# Side-chain changes in a minibinder against the Hsh49 RRM domain

The binder covered the β-sheet face and adjoining loops of an RNA recognition motif (RRM) from Saccharomyces cerevisiae Hsh49, a surface of aromatic and aliphatic side chains bordered by charged ones.

Target sequence: AKLFIKNLADSIDSDQLVKIFNKFGKLIREPEIFYLSNGKLKCAYVYFEDFEKADLAIKSLNNQLVANNRITVDYAFK

Starting binder, a helical protein of 81 residues: SAVDDIIVIAKFFARILKKDAKIYGKAGQRARRKLLRIIRILKKNKRNRRIVRRMGNRAIRIFKQFGEVHLARLVQLLLNQ

Predicted structure:
């Protein structure tokens, strides 16, 4: 299951993403980060082994404050 | 700039299509080649609003083809600036 995360704080690197998201379930690969707006908007893909754990992560983290940034978390696919 | 951001988004997905070639198959590699051409054209024509819109819309079609709704939306917002 692939999730799209937007508006990550600058302090949240790949290792921090793994720590945050592993609480919900097993990740199957390293998060993939990219930046927009001249570095002001940090986005990422995160990959869960199964959809049940991805659903839990969305419910827990979507529209929540993480390191003082309100992030969005949703499925990358529709 | 909006054009620079569109290039970043296109490069990002082109990298994913290469990395996950087994999953996306031949359709994915055809899409990757289209994205690389879009990137080349954008880099050469950053100030041409007509070309930028045309290339951005092509990228949006590719993203929608693969269900990448968030990447498609990001490009659309950038084109509307």
């Amino acid at each position: 299951a692939k999730l799209f995360i937007k508006n990550l704080a600058d302090s949240i690197d790949s290792d921090q993403l793994v720590k945050i998201f592993n609480k919900f379930g097993k990740l199957i690969r390293e998060p993939e980060i990219f930046y927009l707006s001249n570095g002001k908007l940090k986005c990422a893909y995160v990959y869960f082994e199964d959809f049940e754990k991805a659903d839990l992560a969305i419910k827990s983290l979507n529209n929540q404050l993480v390191a003082n940034n309100r992030i969005t978390v949703d499925y990358a696919f529709k | 700039s909006a054009v620079d951001d569109i290039i970043v988004i296109a490069k990002f997905f082109a990298r994913i299509l290469k990395k996950d070639a087994k999953i996306y198959g031949k359709a994915g590699q055809r899409a990757r080649r289209k994205l690389l051409r879009i990137i080349r054209i954008l880099k050469k024509n950053k100030r041409n609003r007509r070309i930028v819109r045309r290339m951005g819309n092509r990228a949006i079609r590719i993203f929608k083809q693969f269900g990448e709704v968030h990447l498609a939306r990001l490009v659309q917002l950038l084109l509307n600036q």

Binder helix 1 lay against target Glu32, Phe34, Leu36 and Tyr45. Helix 4 and the preceding loop reached target Lys2, Phe4 and the segment from Asp74 to Lys78. All structures and outcomes described here were computed, and none was measured in the laboratory. Each variant introduced changes into the parent, the best binder design up to that point.

1. V69E replaced a helix 4 valine that rested against target Lys78. Predicted binding was greatly reduced. The binder could not be placed reliably, so any pairing of glutamate with the lysine remained unknown; the site may prefer a compact nonpolar side chain.

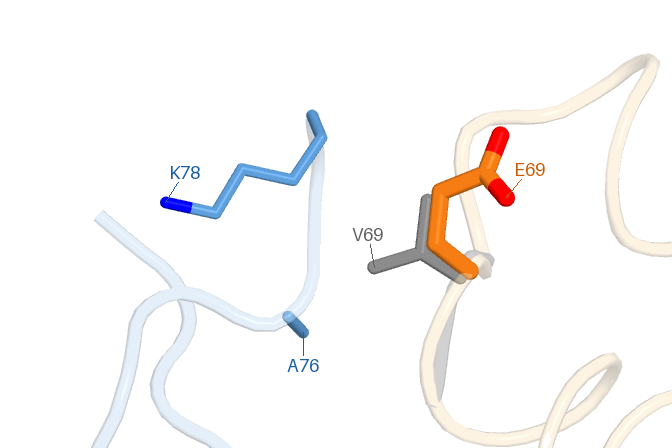
V69E overlaid on the parent's pose near target Ala76 and Lys78, with the old side chain gray, the new one orange and target residues blue. Here and below, any dashes link polar atoms that lie close in one sampled model; a bond that most other predictions lack is treated as absent in the text.

2. L71M altered a helix 4 leucine that grazed target Phe34 and Tyr45. The variant came out far behind in the prediction. No dependable complex emerged, leaving no contacts to explain the cost of so mild a change in this parent.

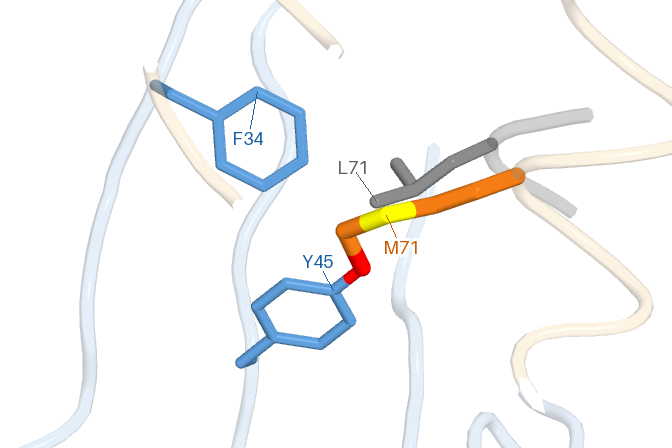
L71M beside target Phe34 and Tyr45.

3. A59V enlarged a helix 3 alanine that had no stable contact with the target. It was far inferior by the score, and its binding mode was uncertain. The added bulk may have disturbed this parent's own helix packing.

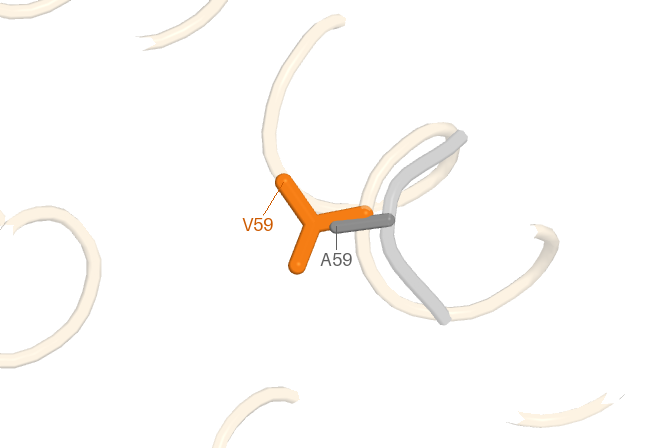
A59V, with no target residue close enough to draw.

4. V8A shortened a helix 1 valine lying against target Leu36. This variant was predicted to bind much more weakly. Its position on the target was unresolved, but alanine was plausibly too small to cover the leucine.

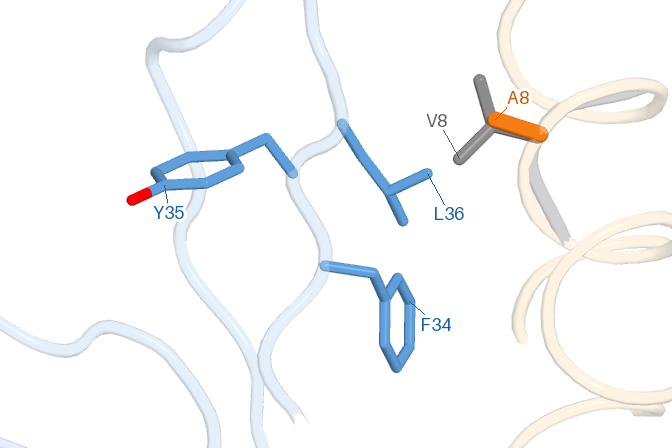
V8A overlaid on the parent's pose, with target Phe34, Tyr35 and Leu36.

5. F12M exchanged the helix 1 ring that sat against target Glu32, Phe34 and Tyr45 for a flexible chain. Predicted binding fell sharply, and no reliable arrangement was found. A flat, rigid ring probably matches this aromatic patch better than methionine does.

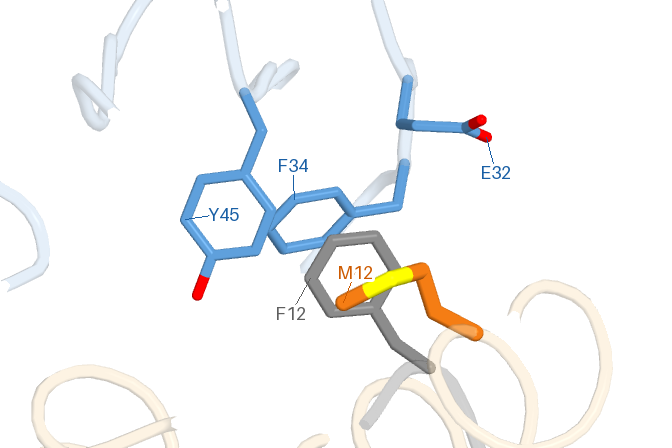
F12M with target Glu32, Phe34 and Tyr45.

6. V69P put proline in place of the valine touching target Lys78. The prediction left it far behind the parent, without a trustworthy placement. Besides removing valine's shape, proline restricts the backbone and may have distorted the start of helix 4.

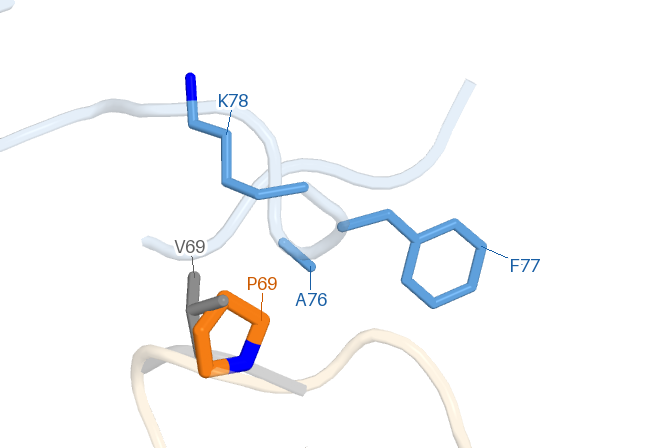
V69P overlaid on the parent's pose, with target Ala76, Phe77 and Lys78.

7. E68D shortened a loop glutamate that formed a salt bridge with target Lys2, hydrogen-bonded to Tyr45 and leaned on Phe77. Predicted binding was strongly reduced, and the interface was undefined. Because the charge was preserved, glutamate's reach probably mattered.

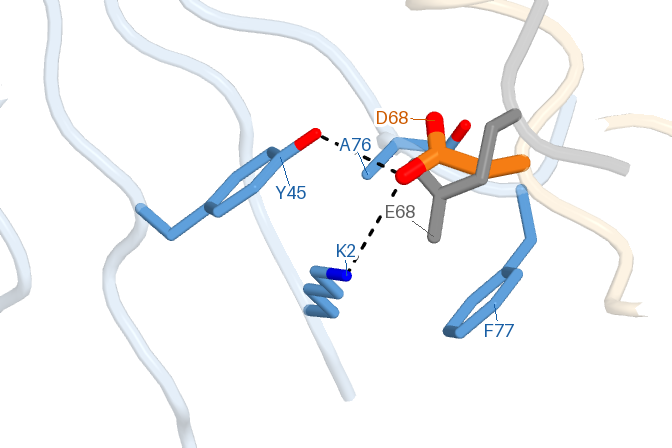
E68D with target Lys2, Tyr45, Ala76 and Phe77.

8. V8T swapped a methyl group for a hydroxyl on the valine contacting target Leu36. Predicted binding improved, and this variant became the parent. Thr8 still lay against the leucine. Unlike alanine, threonine retains valine's branched shape, and its polarity may suit the edge of the interface, although it formed no new hydrogen bond to the target.

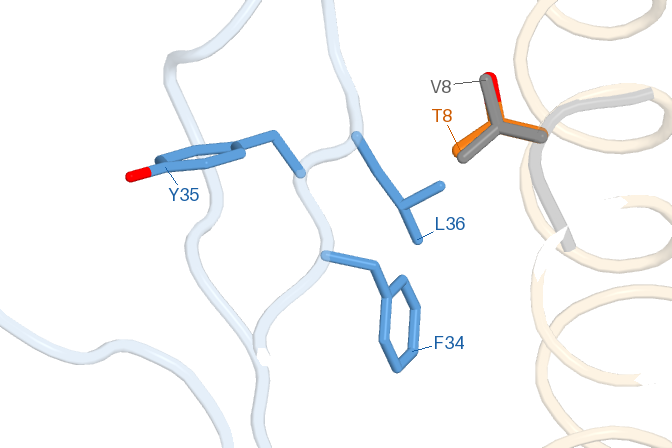
V8T with target Phe34, Tyr35 and Leu36.

9. L71M was made in the Thr8 parent, where the leucine now rested on target Phe34. The result was far inferior by the score. Again the complex was too uncertain to interpret; Thr8 alone had not made methionine acceptable.

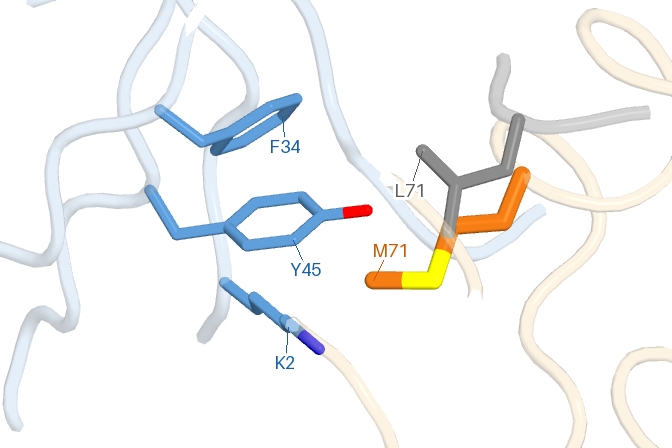
L71M with target Lys2, Phe34 and Tyr45.

10. K26P + K43R + N57R changed two lysines in helix 2 and an asparagine in helix 3, none in sustained contact with the target. Predicted binding was essentially unchanged, and the parent was retained. The new residues also stayed off the interface, which probably explains the tolerance.

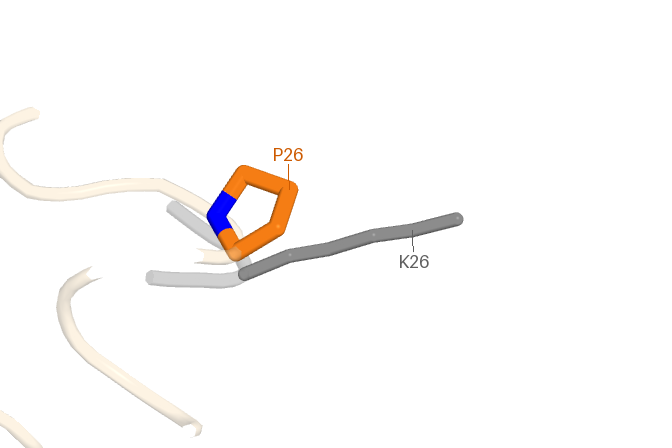
K26P, with no target residue within drawing range.

11. A59V + L71M + L77D changed the leucine on target Phe34 along with helix 3 and helix 4 residues outside the interface. The combination came out ahead in the prediction and was carried forward. Met71 kept the Phe34 contact and binder Leu74 gained one, while binder Glu68 lost its packing against target Tyr45. A59V and L71M had each been harmful separately, so the changes may have compensated for one another within the binder, but none can be credited individually.

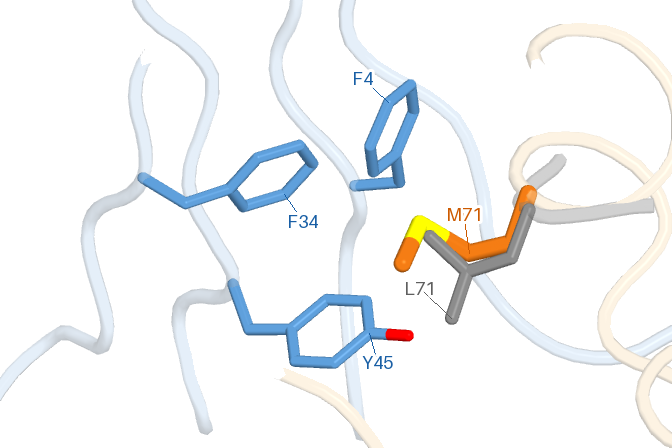
L71M with target Phe4, Phe34 and Tyr45.

12. A72I enlarged a helix 4 alanine that made no persistent target contact. The variant was predicted to bind more tightly and became the parent. Ile72 did not engage the target either, but binder Ile16 and Met71 now packed against target Tyr45, and binder Glu68 left target Phe77. The larger side chain may have acted indirectly, adjusting how helices 1 and 4 met the sheet.

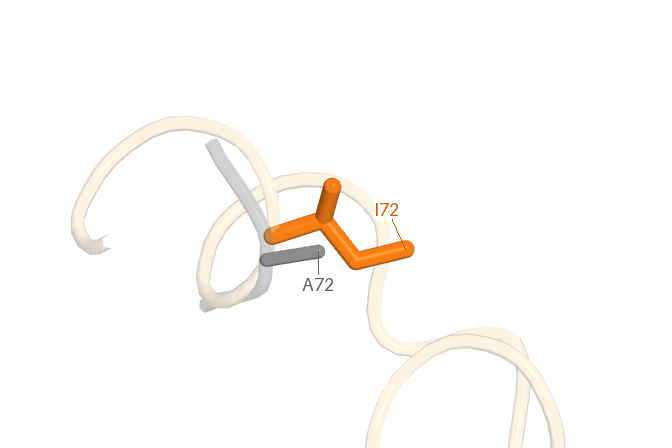
A72I, with no target residue near enough to show.

13. E68I placed a hydrophobic residue where glutamate paired with target Lys2 and hydrogen-bonded to Tyr45. Predicted binding dropped steeply, with no credible docking. Isoleucine can form neither interaction; together with E68D, this suggested that both charge and length were needed.

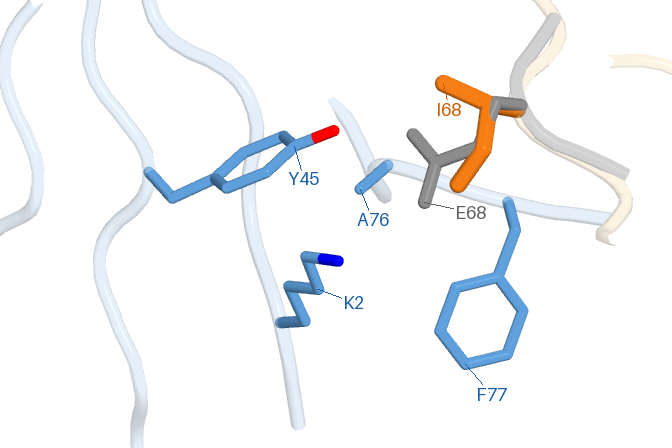
E68I overlaid on the parent's pose, with target Lys2, Tyr45, Ala76 and Phe77.

14. G67D added a side chain to the loop glycine whose backbone hydrogen-bonded to that of target Lys78. It was inferior by the score. Asp67 lost that bond and only brushed target Ala76, Phe77 and Lys78, while binder Val69 gained a backbone hydrogen bond to Ala76. Glycine probably allowed a loop geometry that aspartate adopts less readily.

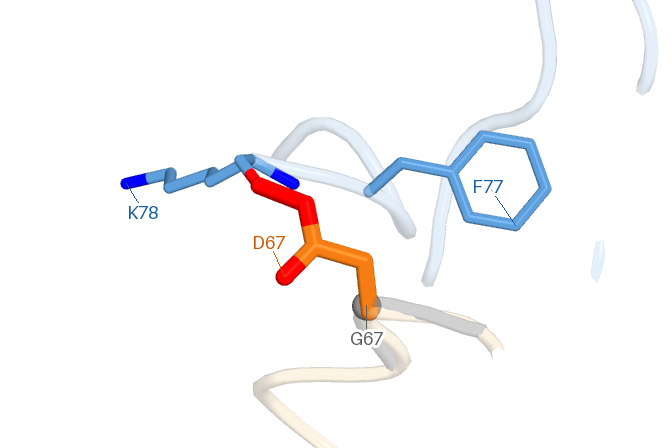
G67D with target Phe77 and Lys78.

15. T8V + L17S + I72A reverted the threonine on target Leu36 and the noncontacting isoleucine, and replaced a helix 1 leucine outside the interface. This variant finished far behind in the prediction. Val8 still touched target Leu36, binder Glu68 regained target Phe77, and binder Lys19 no longer lay near the like-charged target Arg29. These contacts do not explain the loss. Undoing two favorable changes may have contributed, as may weaker internal packing with serine.

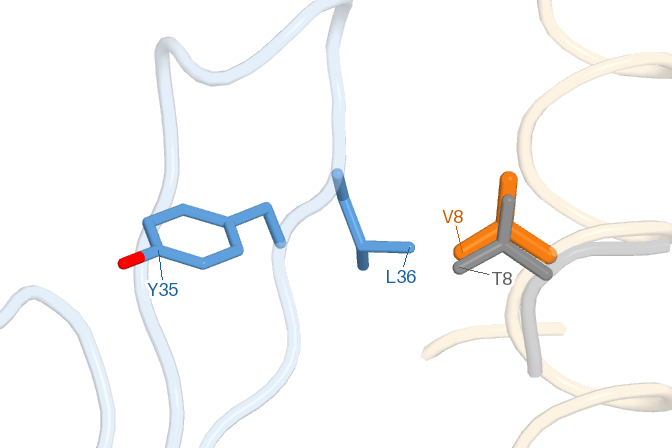
T8V with target Tyr35 and Leu36.

16. V69F substituted a large ring for the valine, which in this parent only skimmed target Ala76. Predicted binding was much weaker. Phe69 made the same marginal contact, so the interface offered no clear cause. With the glutamate and proline results, this pointed to a preference for valine's compact shape at the start of helix 4.

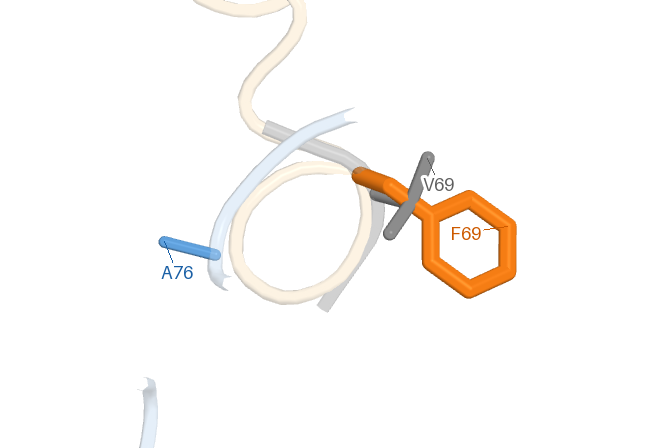
V69F beside target Ala76.

The best design was variant 12, which carried V8T + A59V + L71M + A72I + L77D. It was far superior to the starting binder by the score, and its interface was modelled with confidence.

Final sequence: SAVDDIITIAKFFARILKKDAKIYGKAGQRARRKLLRIIRILKKNKRNRRIVRRMGNRVIRIFKQFGEVHMIRLVQDLLNQ

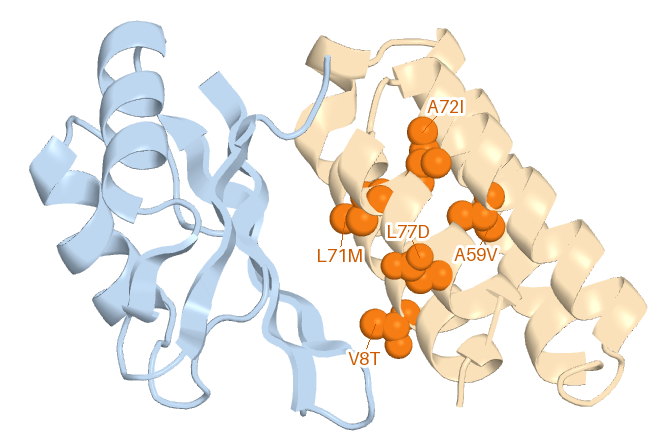
The final complex, with the target pale blue, the binder pale orange and side chains that differ from the start as orange spheres.

Against this target, the predictions favor nonpolar coverage of the sheet with polar partners around it. In binder helix 1, that means an aromatic Phe12 on target Phe34 and Tyr45, and a small branched residue at position 8, preferably threonine, on target Leu36. The binder loop needs glycine at 67 for the backbone bond to target Lys78 and glutamate at 68 to reach target Lys2 and Tyr45, followed by valine at 69. Binder Met71 on target Phe34 and Tyr45 was favored only alongside Val59 and Asp77, and Ile72 helped without contacting the target.

Other modelled contacts came from positions that were never varied. Binder Ile9, Ile16 and Leu74 extended the nonpolar coverage, and binder His70 rested on target Phe4 while hydrogen-bonding to Asp74 and the Tyr75 backbone. Binder Arg15 and Lys19 paired with target Glu32, and binder Asp20 with target Arg29.

The predictions argue against alanine at binder position 8, methionine at 12, aspartate at 67, a shorter or nonpolar residue at 68, and glutamate, proline or phenylalanine at 69. They also disfavor A59V or L71M made alone.